Designing a minibinder against an McjB C-terminal domain-containing protein

The target, a microcin J25-processing protein McjB C-terminal domain-containing protein from Bacillales: MLRKIKNLLAMNNRMKLYLLEALLYLGWARILKARQFAKVAPTLGIEREETSHEHHETTERTLGYVSRSVRTMAKHTPWESKCMVMAMAAMKMLERRGIESTLYLGTAKDHTGKMIAHAWLRSGPYYITGYEEMNKFITVNTFANKLSVRGEASKMRQTS

The 63-residue starting binder: NPPPPDSFEGHQLRQAEAIAREIDSDPELARRAPTPRDWLVVAAEVHERLNAEGRLTPEALAQ

Predicted complex (target, then binder):
Amino acid sequence: MLRKIKNLLAMNNRMKLYLLEALLYLGWARILKARQFAKVAPTLGIEREETSHEHHETTERTLGYVSRSVRTMAKHTPWESKCMVMAMAAMKMLERRGIESTLYLGTAKDHTGKMIAHAWLRSGPYYITGYEEMNKFITVNTFANKLSVRGEASKMRQTS
Amino acid sequence: NPPPPDSFEGHQLRQAEAIAREIDSDPELARRAPTPRDWLVVAAEVHERLNAEGRLTPEALAQ
């Protein structure tokens, strides 16, 4: 216990804040994924759209901190379905920092013929969470968190 | 313990199951999906068709 506290104090302050934030958003995302689809989907972005793959050098370090903090803290949470929870948490951490991202939901069959699901997150050309196995799944939905156009995108979706 | 079927996570699983049922129930689609790689190609096509037909919404999958 005391040694873990000393290790936390030795970390740079930015990383400490990211870890605390990741823990909170992982807990929040675990609750959110269990809420009704109609209530959750609008909070993630524009359904069936994707954000730009354009590289932004100025965000690269922030993407690294978000990815590392979410993956580190996910090892210490007791709940299952880690890929969806991790992707949703990372998306919100990026949103708070003004960074666009796209959440992907995928499906496949495992070796026994059972349907399995996966989730991953991308920002620009970088995959933030869930990228190790993403090529084994078909994408069945996407949510583009475009931030600055979120209000305008909501208006356009209303005009069906 | 499976997630509630009307939840965000549960809806993803329902969509996956609907795609699988469509492939399994159509002899033409099943014949085109003999390997896992072929299955993924067919599943992507079925996903697009079911979406276009409005069969993958929460309302459609609840029935």
């Amino acid at each position: 216990m005391l040694r873990k506290i000393k290790n936390l104090l030795a970390m740079n302050n930015r990383m400490k804040l990211y870890l605390l934030e990741a823990l909170l958003y992982l807990g929040w995302a675990r609750i959110l994924k269990a809420r009704q689809f109609a209530k959750v989907a609008p909070t993630l972005g524009i359904e069936r759209e994707e954000t730009s793959h354009e590289h932004h050098e100025t965000t690269e370090r922030t993407l690294g901190y978000v990815s590392r903090s979410v993956r580190t803290m996910a090892k210490h949470t007791p709940w299952e379905s880690k890929c969806m929870v991790m992707a949703m948490a990372a998306m919100k951490m990026l949103e708070r920092r003004g960074i666009e991202s796209t959440l992907y939901l995928g499906t496949a069959k495992d070796h026994t013929g059972k349907m399995i699901a996966h989730a991953w997150l991308r920002s620009g050309p970088y995959y933030i969470t869930g990228y190790e196995e993403m090529n084994k799944f078909i994408t069945v939905n996407t949510f583009a968190n475009k931030l600055s156009v979120r209000g305008e995108a909501s208006k356009m979706r209303q005009t069906s | 313990n499976p997630p509630p079927p009307d939840s965000f996570e549960g809806h993803q699983l329902r969509q996956a199951e609907a795609i699988a049922r469509e492939i399994d129930s159509d002899p033409e689609l099943a014949r085109r999906a003999p390997t896992p790689r072929d299955w993924l190609v067919v599943a992507a096509e079925v996903h697009e068709r079911l979406n276009a037909e409005g069969r993958l919404t929460p309302e459609a999958l609840a029935q």

The site comprised target helices bearing Lys33, Phe37, Leu44 and Met84, and strands bearing Leu105 to Lys109, Met115 to His118 and Ile138 to Phe143. The binder met it mainly with its first and third helices and the loop before the first. All structures and outcomes here are model predictions, and experiments might show otherwise. Each step mutated the best design so far, called the reference.

1. The variant changing alanine 16 to valine and leucine 40 to phenylalanine was predicted to bind far worse than the reference. Ala16 had rested against target Thr107 and Met115, and Leu40 against Ala108 and Ile138. The variant could not be placed reliably. Either larger side chain may have crowded the strands, and valine also suits a helix poorly.

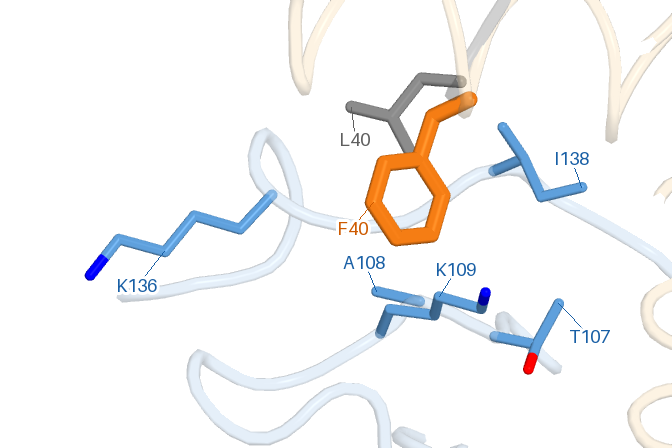
Leucine 40 to phenylalanine, overlaid on the earlier pose near Ala108 and Ile138, with the old side chain gray, the new one orange and target residues blue. Dashes in these pictures mark polar contacts in a single prediction; a bond that most other predictions lack is treated as absent in the text.

2. Carrying phenylalanine 8 to arginine, the binder was greatly impaired in predicted binding. Phe8, on the first helix, had filled a largely hydrophobic pocket that included target Phe37, Val40, Leu44, Met84, Leu105 and Phe143. No dependable pose emerged with arginine, probably because burying a charge among such residues is costly.

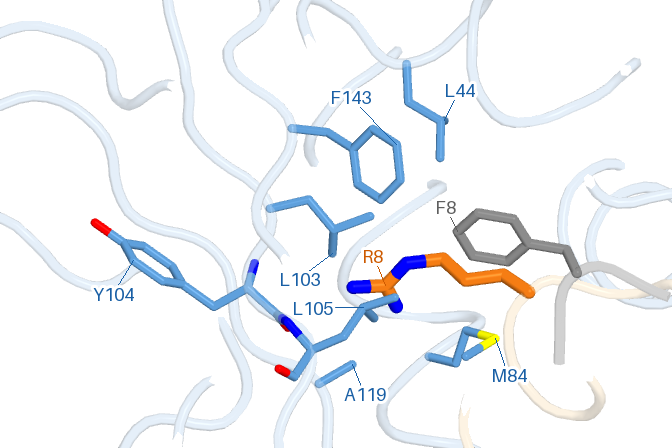
Phenylalanine 8 to arginine, overlaid on the earlier pose near target Leu44, Met84, Leu105 and Phe143.

3. With serine 7 to aspartate, glutamine 12 to arginine and glutamine 15 to asparagine, binding was expected to be far poorer. Ser7 had touched target Ala34, and Gln15 had grazed Val140. Gln12 had lain on Leu105 and Ala117, hydrogen bonding to the backbone of Gly106 and His118. The new pose was uncertain. A charge at position 12 may suit that surface badly, but it was not tested alone.

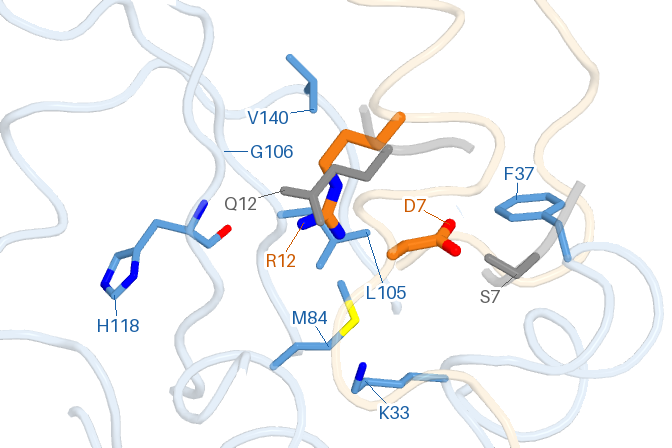
Glutamine 12 to arginine and serine 7 to aspartate, overlaid on the earlier pose near target Lys33, Leu105 and His118.

4. I'd call proline 4 to aspartate with histidine 47 to leucine a big winner for predicted binding, and the pair entered the reference. Neither residue at loop position 4 made lasting contact. On the third helix, His47 had touched target Val140 and hydrogen bonded to its backbone. Leu47 gave up that bond and packed against both Ile138 and Val140, while binder Gln15 settled onto Val140. A better hydrophobic match is the likely explanation, though the mutations were never separated.

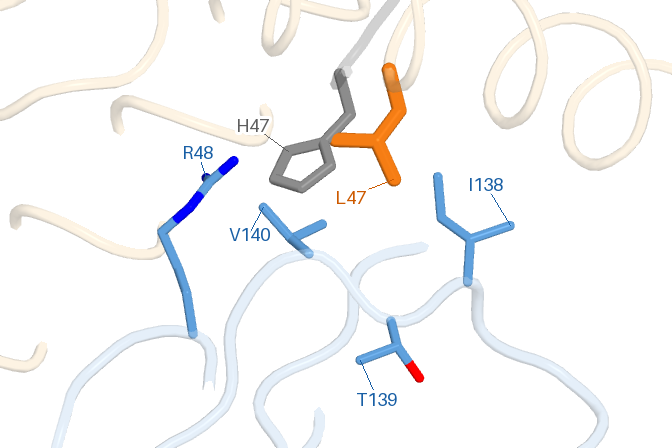
Histidine 47 to leucine, beside target Ile138 and Val140.

5. Together, histidine 11 to tyrosine, glutamine 12 to phenylalanine and alanine 16 to leucine were favorable for predicted binding, and all were carried forward. Tyr11 kept the histidine's contact with target Phe37. Phe12 traded the glutamine's hydrogen bonds for broader packing on Met84, Leu105, Gly106, Ala117 and Val140. Leu16 reached beyond Thr107 to Met115, Ala117 and Val140. Binder Ala44 also replaced Leu47 against Ile138. The set probably helped by covering more nonpolar surface.

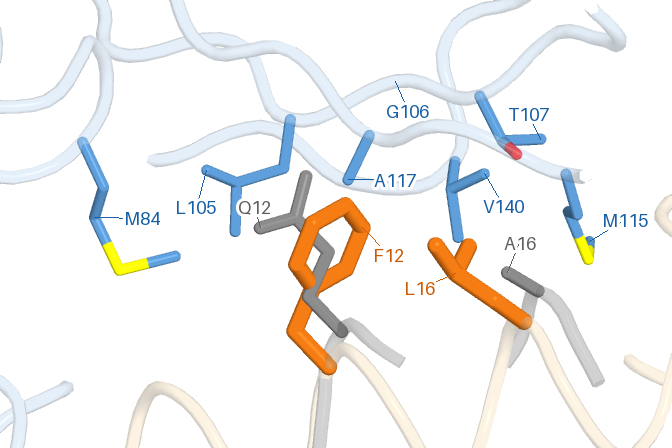
Glutamine 12 to phenylalanine and alanine 16 to leucine, near target Leu105, Met115, Ala117 and Val140.

6. The variant changing aspartate 6 to serine, leucine 16 to arginine and leucine 40 to lysine was judged far worse in modelled binding. Ser6 kept the backbone hydrogen bond to target Phe37, which needs no particular side chain. Arg16 lost Met115 and Val140. Lys40 lost Ala108 and Phe137, although it touched Lys136 and bonded to the backbone of Asn135. Putting charges where leucines had covered nonpolar surface plausibly outweighed that new bond.

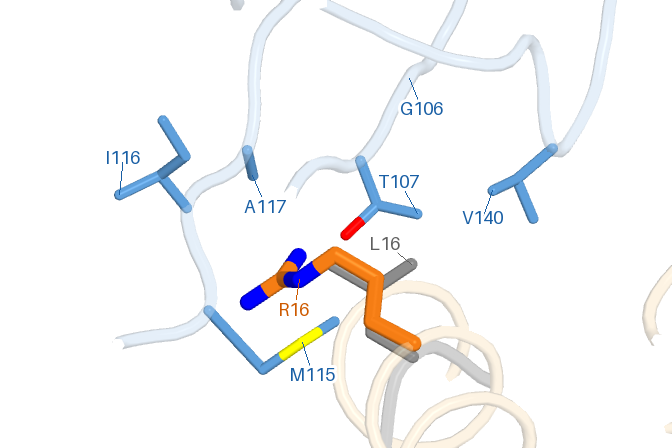
Leucine 16 to arginine, near target Thr107, Met115 and Ala117.

7. Carrying alanine 20 to leucine, the binder fell far below the reference in predicted binding. Both residues touched only target Met115 from the first helix, and binder Ala44 lost Ile138. These contacts hardly explain so large a drop, though the leucine may have lacked room.

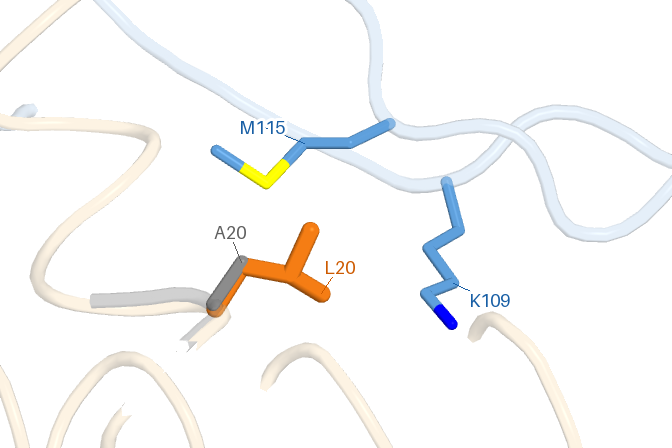
Alanine 20 to leucine, beside target Lys109 and Met115.

8. With leucine 16 to phenylalanine, binding was expected to be poorer. The ring kept target Thr107 and Met115 but left Ala117 and Val140 for Ala108 and Lys109. Binder Tyr11 gained a hydrogen bond to Asn141, while Phe8 lost its backbone bonds to Lys33 and Arg35. The ring apparently fitted the leucine's space badly and shifted the helix.

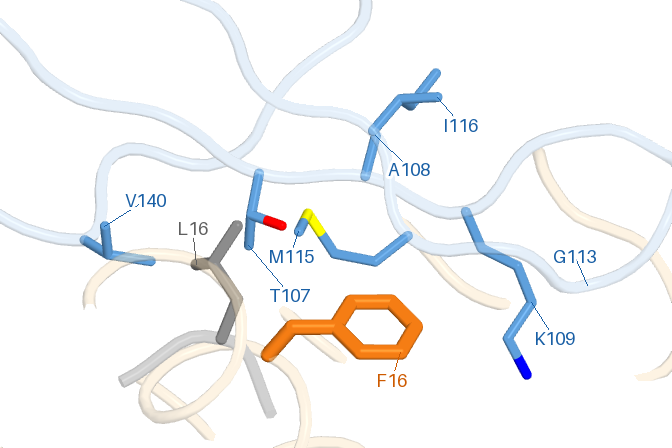
Leucine 16 to phenylalanine, near target Thr107, Ala108, Lys109 and Met115.

9. I'd call phenylalanine 8 to asparagine, phenylalanine 12 to tyrosine and leucine 16 to glutamate a heavy loser for predicted binding. The original residues formed a hydrophobic stripe along the first helix, running from the target's Phe37 pocket to Met115. The variant found no convincing placement. Each mutation added polarity to that stripe, so any or all could have been responsible.

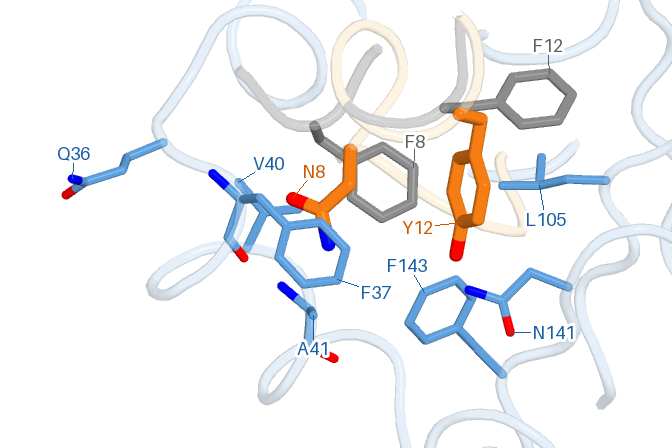
Phenylalanine 8 to asparagine and phenylalanine 12 to tyrosine, overlaid on the earlier pose near target Phe37, Leu105 and Phe143.

10. Isoleucine 19 to threonine with leucine 47 to arginine was strongly unfavorable for predicted binding. Thr19 lost the isoleucine's faint contact with target Val140. Arg47 still touched Val140, bonded to its backbone and reached Asn141, and binder Glu48 formed a salt bridge with target Arg48. However, binder Phe12 lost Met84 and Gly106. As in step 4, the design with leucine at 47 came out ahead, suggesting that nonpolar packing mattered more there than a hydrogen bond.

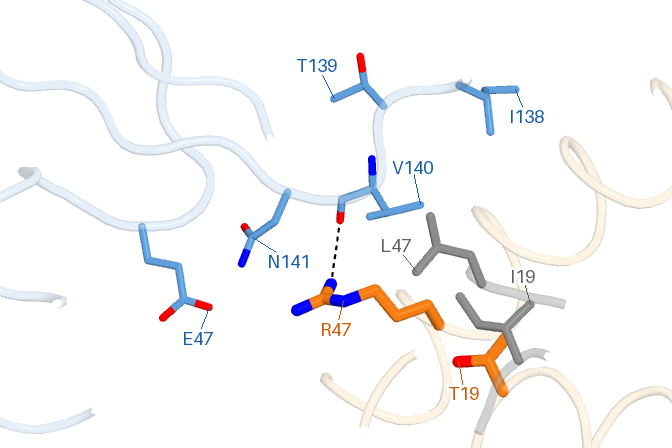
Leucine 47 to arginine and isoleucine 19 to threonine, near target Ile138, Val140 and Asn141.

11. The variant changing phenylalanine 8 to tyrosine and leucine 16 to methionine was computed to bind far worse. Tyr8 stayed in the pocket but lost several partners, including target Val40 and Leu105, along with the backbone bonds to Lys33 and Arg35. Met16 lost Val140. A hydroxyl with no partner in the pocket may have displaced the ring, though the methionine could share the blame.

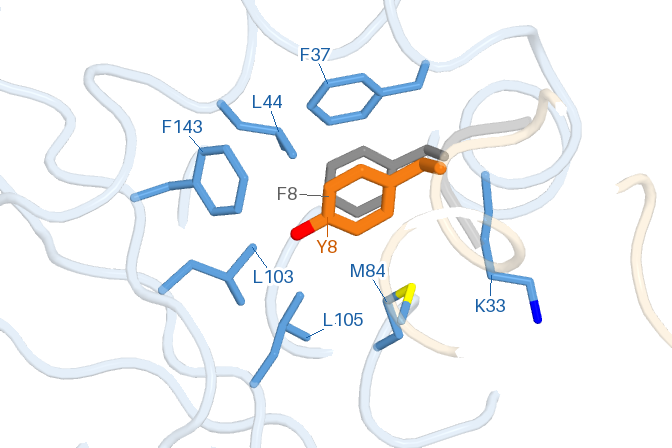
Phenylalanine 8 to tyrosine, among target Phe37, Leu44, Met84 and Phe143.

12. Carrying glutamate 9 to methionine, phenylalanine 12 to leucine and asparagine 51 to histidine, the binder was severely impaired in predicted binding. Glu9 had formed a salt bridge with target Lys33, Phe12 had spanned Met84 to Val140, and Asn51 had hydrogen bonded to Arg48. The variant's position was unresolved. Methionine cannot form that salt bridge and leucine covers less surface than phenylalanine, so either loss might have mattered.

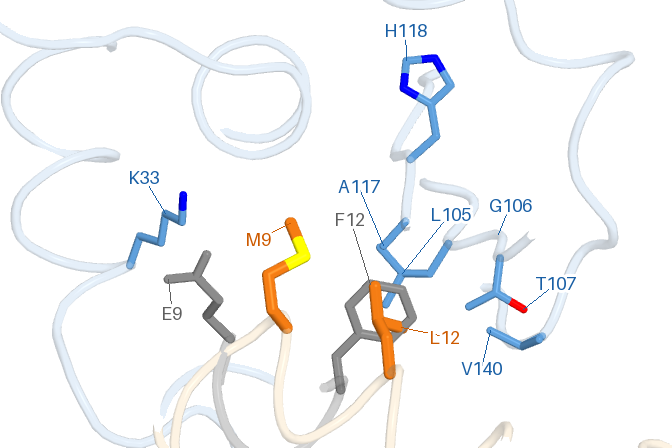
Phenylalanine 12 to leucine and glutamate 9 to methionine, overlaid on the earlier pose near target Lys33, Leu105 and Ala117.

13. With asparagine 51 to arginine, binding was expected to be better, and this variant became the reference. Arg51, on the third helix, gave up the hydrogen bond to target Arg48, packed against that residue instead and bonded to the backbone of Val140. Arginines can stack despite their like charges, and the packing and new bond presumably outweighed the repulsion.

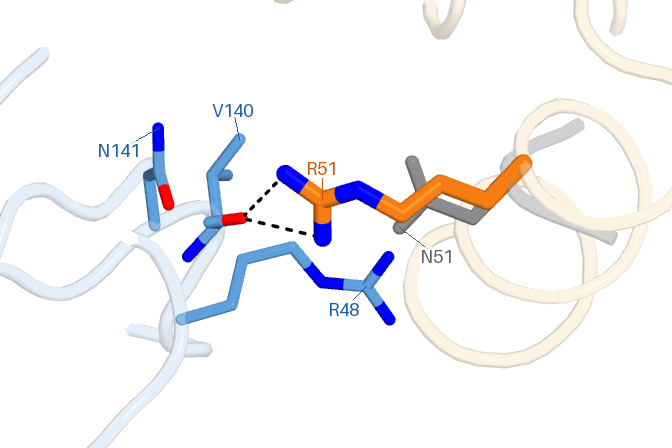
Asparagine 51 to arginine, beside target Arg48, Val140 and Asn141.

14. I'd call phenylalanine 8 to methionine a loser for predicted binding. Met8 preserved the backbone bonds and much of the pocket packing, but lost target Met84 and Leu105, and binder Glu9 also lost Met84. The penalty was milder than with arginine, suggesting that a flexible hydrophobic chain could partly stand in for the ring.

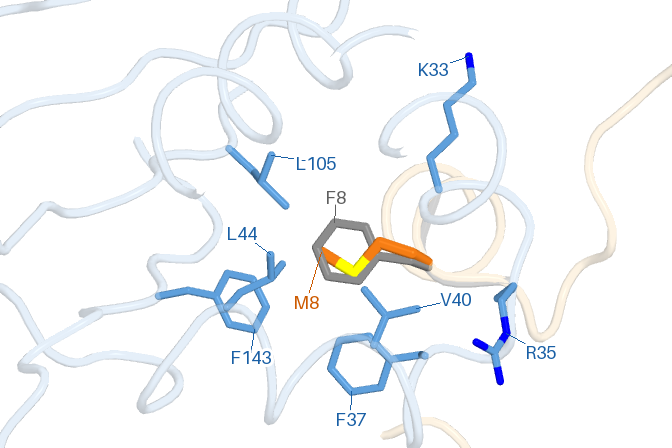
Phenylalanine 8 to methionine, among target Phe37, Val40, Leu44 and Phe143.

15. Leucine 40 to isoleucine with alanine 43 to leucine was highly unfavorable for predicted binding. Ile40 kept target Ile138 but lost Ala108 and Phe137. Ala43 had only brushed Ile138, whereas Leu43 met Thr107, which binder Trp39 no longer touched. Altered branching at 40 or added bulk at 43 may have unseated the third helix.

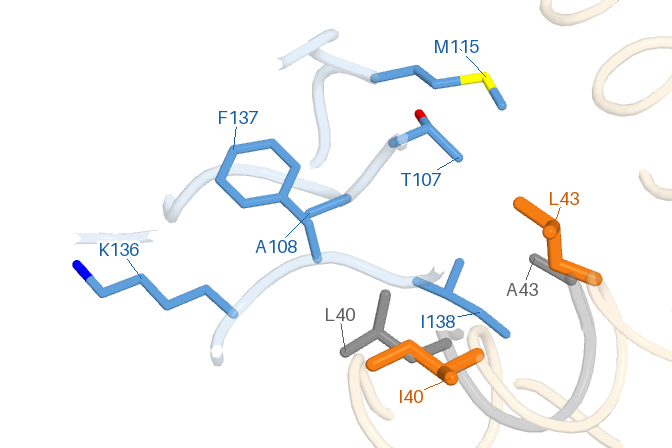
Leucine 40 to isoleucine and alanine 43 to leucine, near target Thr107, Ala108, Phe137 and Ile138.

16. The variant changing alanine 43 to tryptophan and arginine 51 to glutamine was predicted to bind far worse. Trp43 reached target Thr107, Met115 and Ile138, but binder Phe12 lost Met84, Leu16 lost Ala117 and Pro36 lost Lys109. Gln51 hydrogen bonded to Arg48, as asparagine had, and gave up the bond to Val140. The tryptophan may have acted as a wedge, although its effect cannot be separated from the loss of arginine.

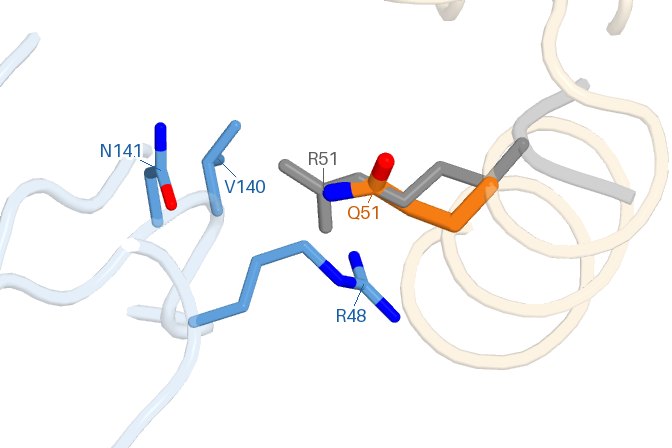
Arginine 51 to glutamine, beside target Arg48, Val140 and Asn141.

The best design came from step 13 and carried Asp4, Tyr11, Phe12, Leu16, Leu47 and Arg51. It had a confidently modelled interface and was predicted to bind far better than the start.

Its sequence: NPPDPDSFEGYFLRQLEAIAREIDSDPELARRAPTPRDWLVVAAEVLERLRAEGRLTPEALAQ

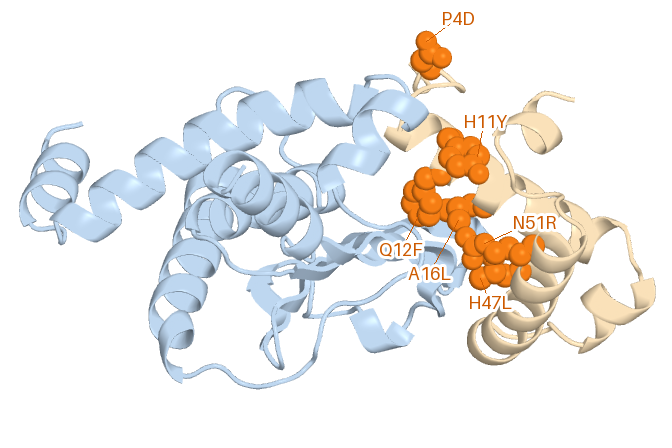
The final complex, with the target pale blue, the binder pale orange and side chains that differ from the start as orange spheres.

For this target, the predictions favor a hydrophobic stripe on the binder's first helix: Phe8 in the pocket around target Phe37, Leu44 and Phe143, Phe12 over Leu105 and Ala117, and Leu16 between Met115 and Val140. On the third helix they favor Leu40 against target Ile138, Leu47 against Val140 and Arg51 reaching the Val140 backbone. The best design also retained the binder's backbone bonds around position 8, Glu9 paired with target Lys33, and Trp39 across Thr107 to Lys109.

The predictions argue against charged or polar side chains at binder positions 8, 12, 16, 40 and 47, an aromatic ring at 16, and bulk in place of Ala20 or Ala43. The evidence is firmest at 8, 20 and 51, and for the ring at 16, where mutations were tested singly. The rest is inferred from combinations.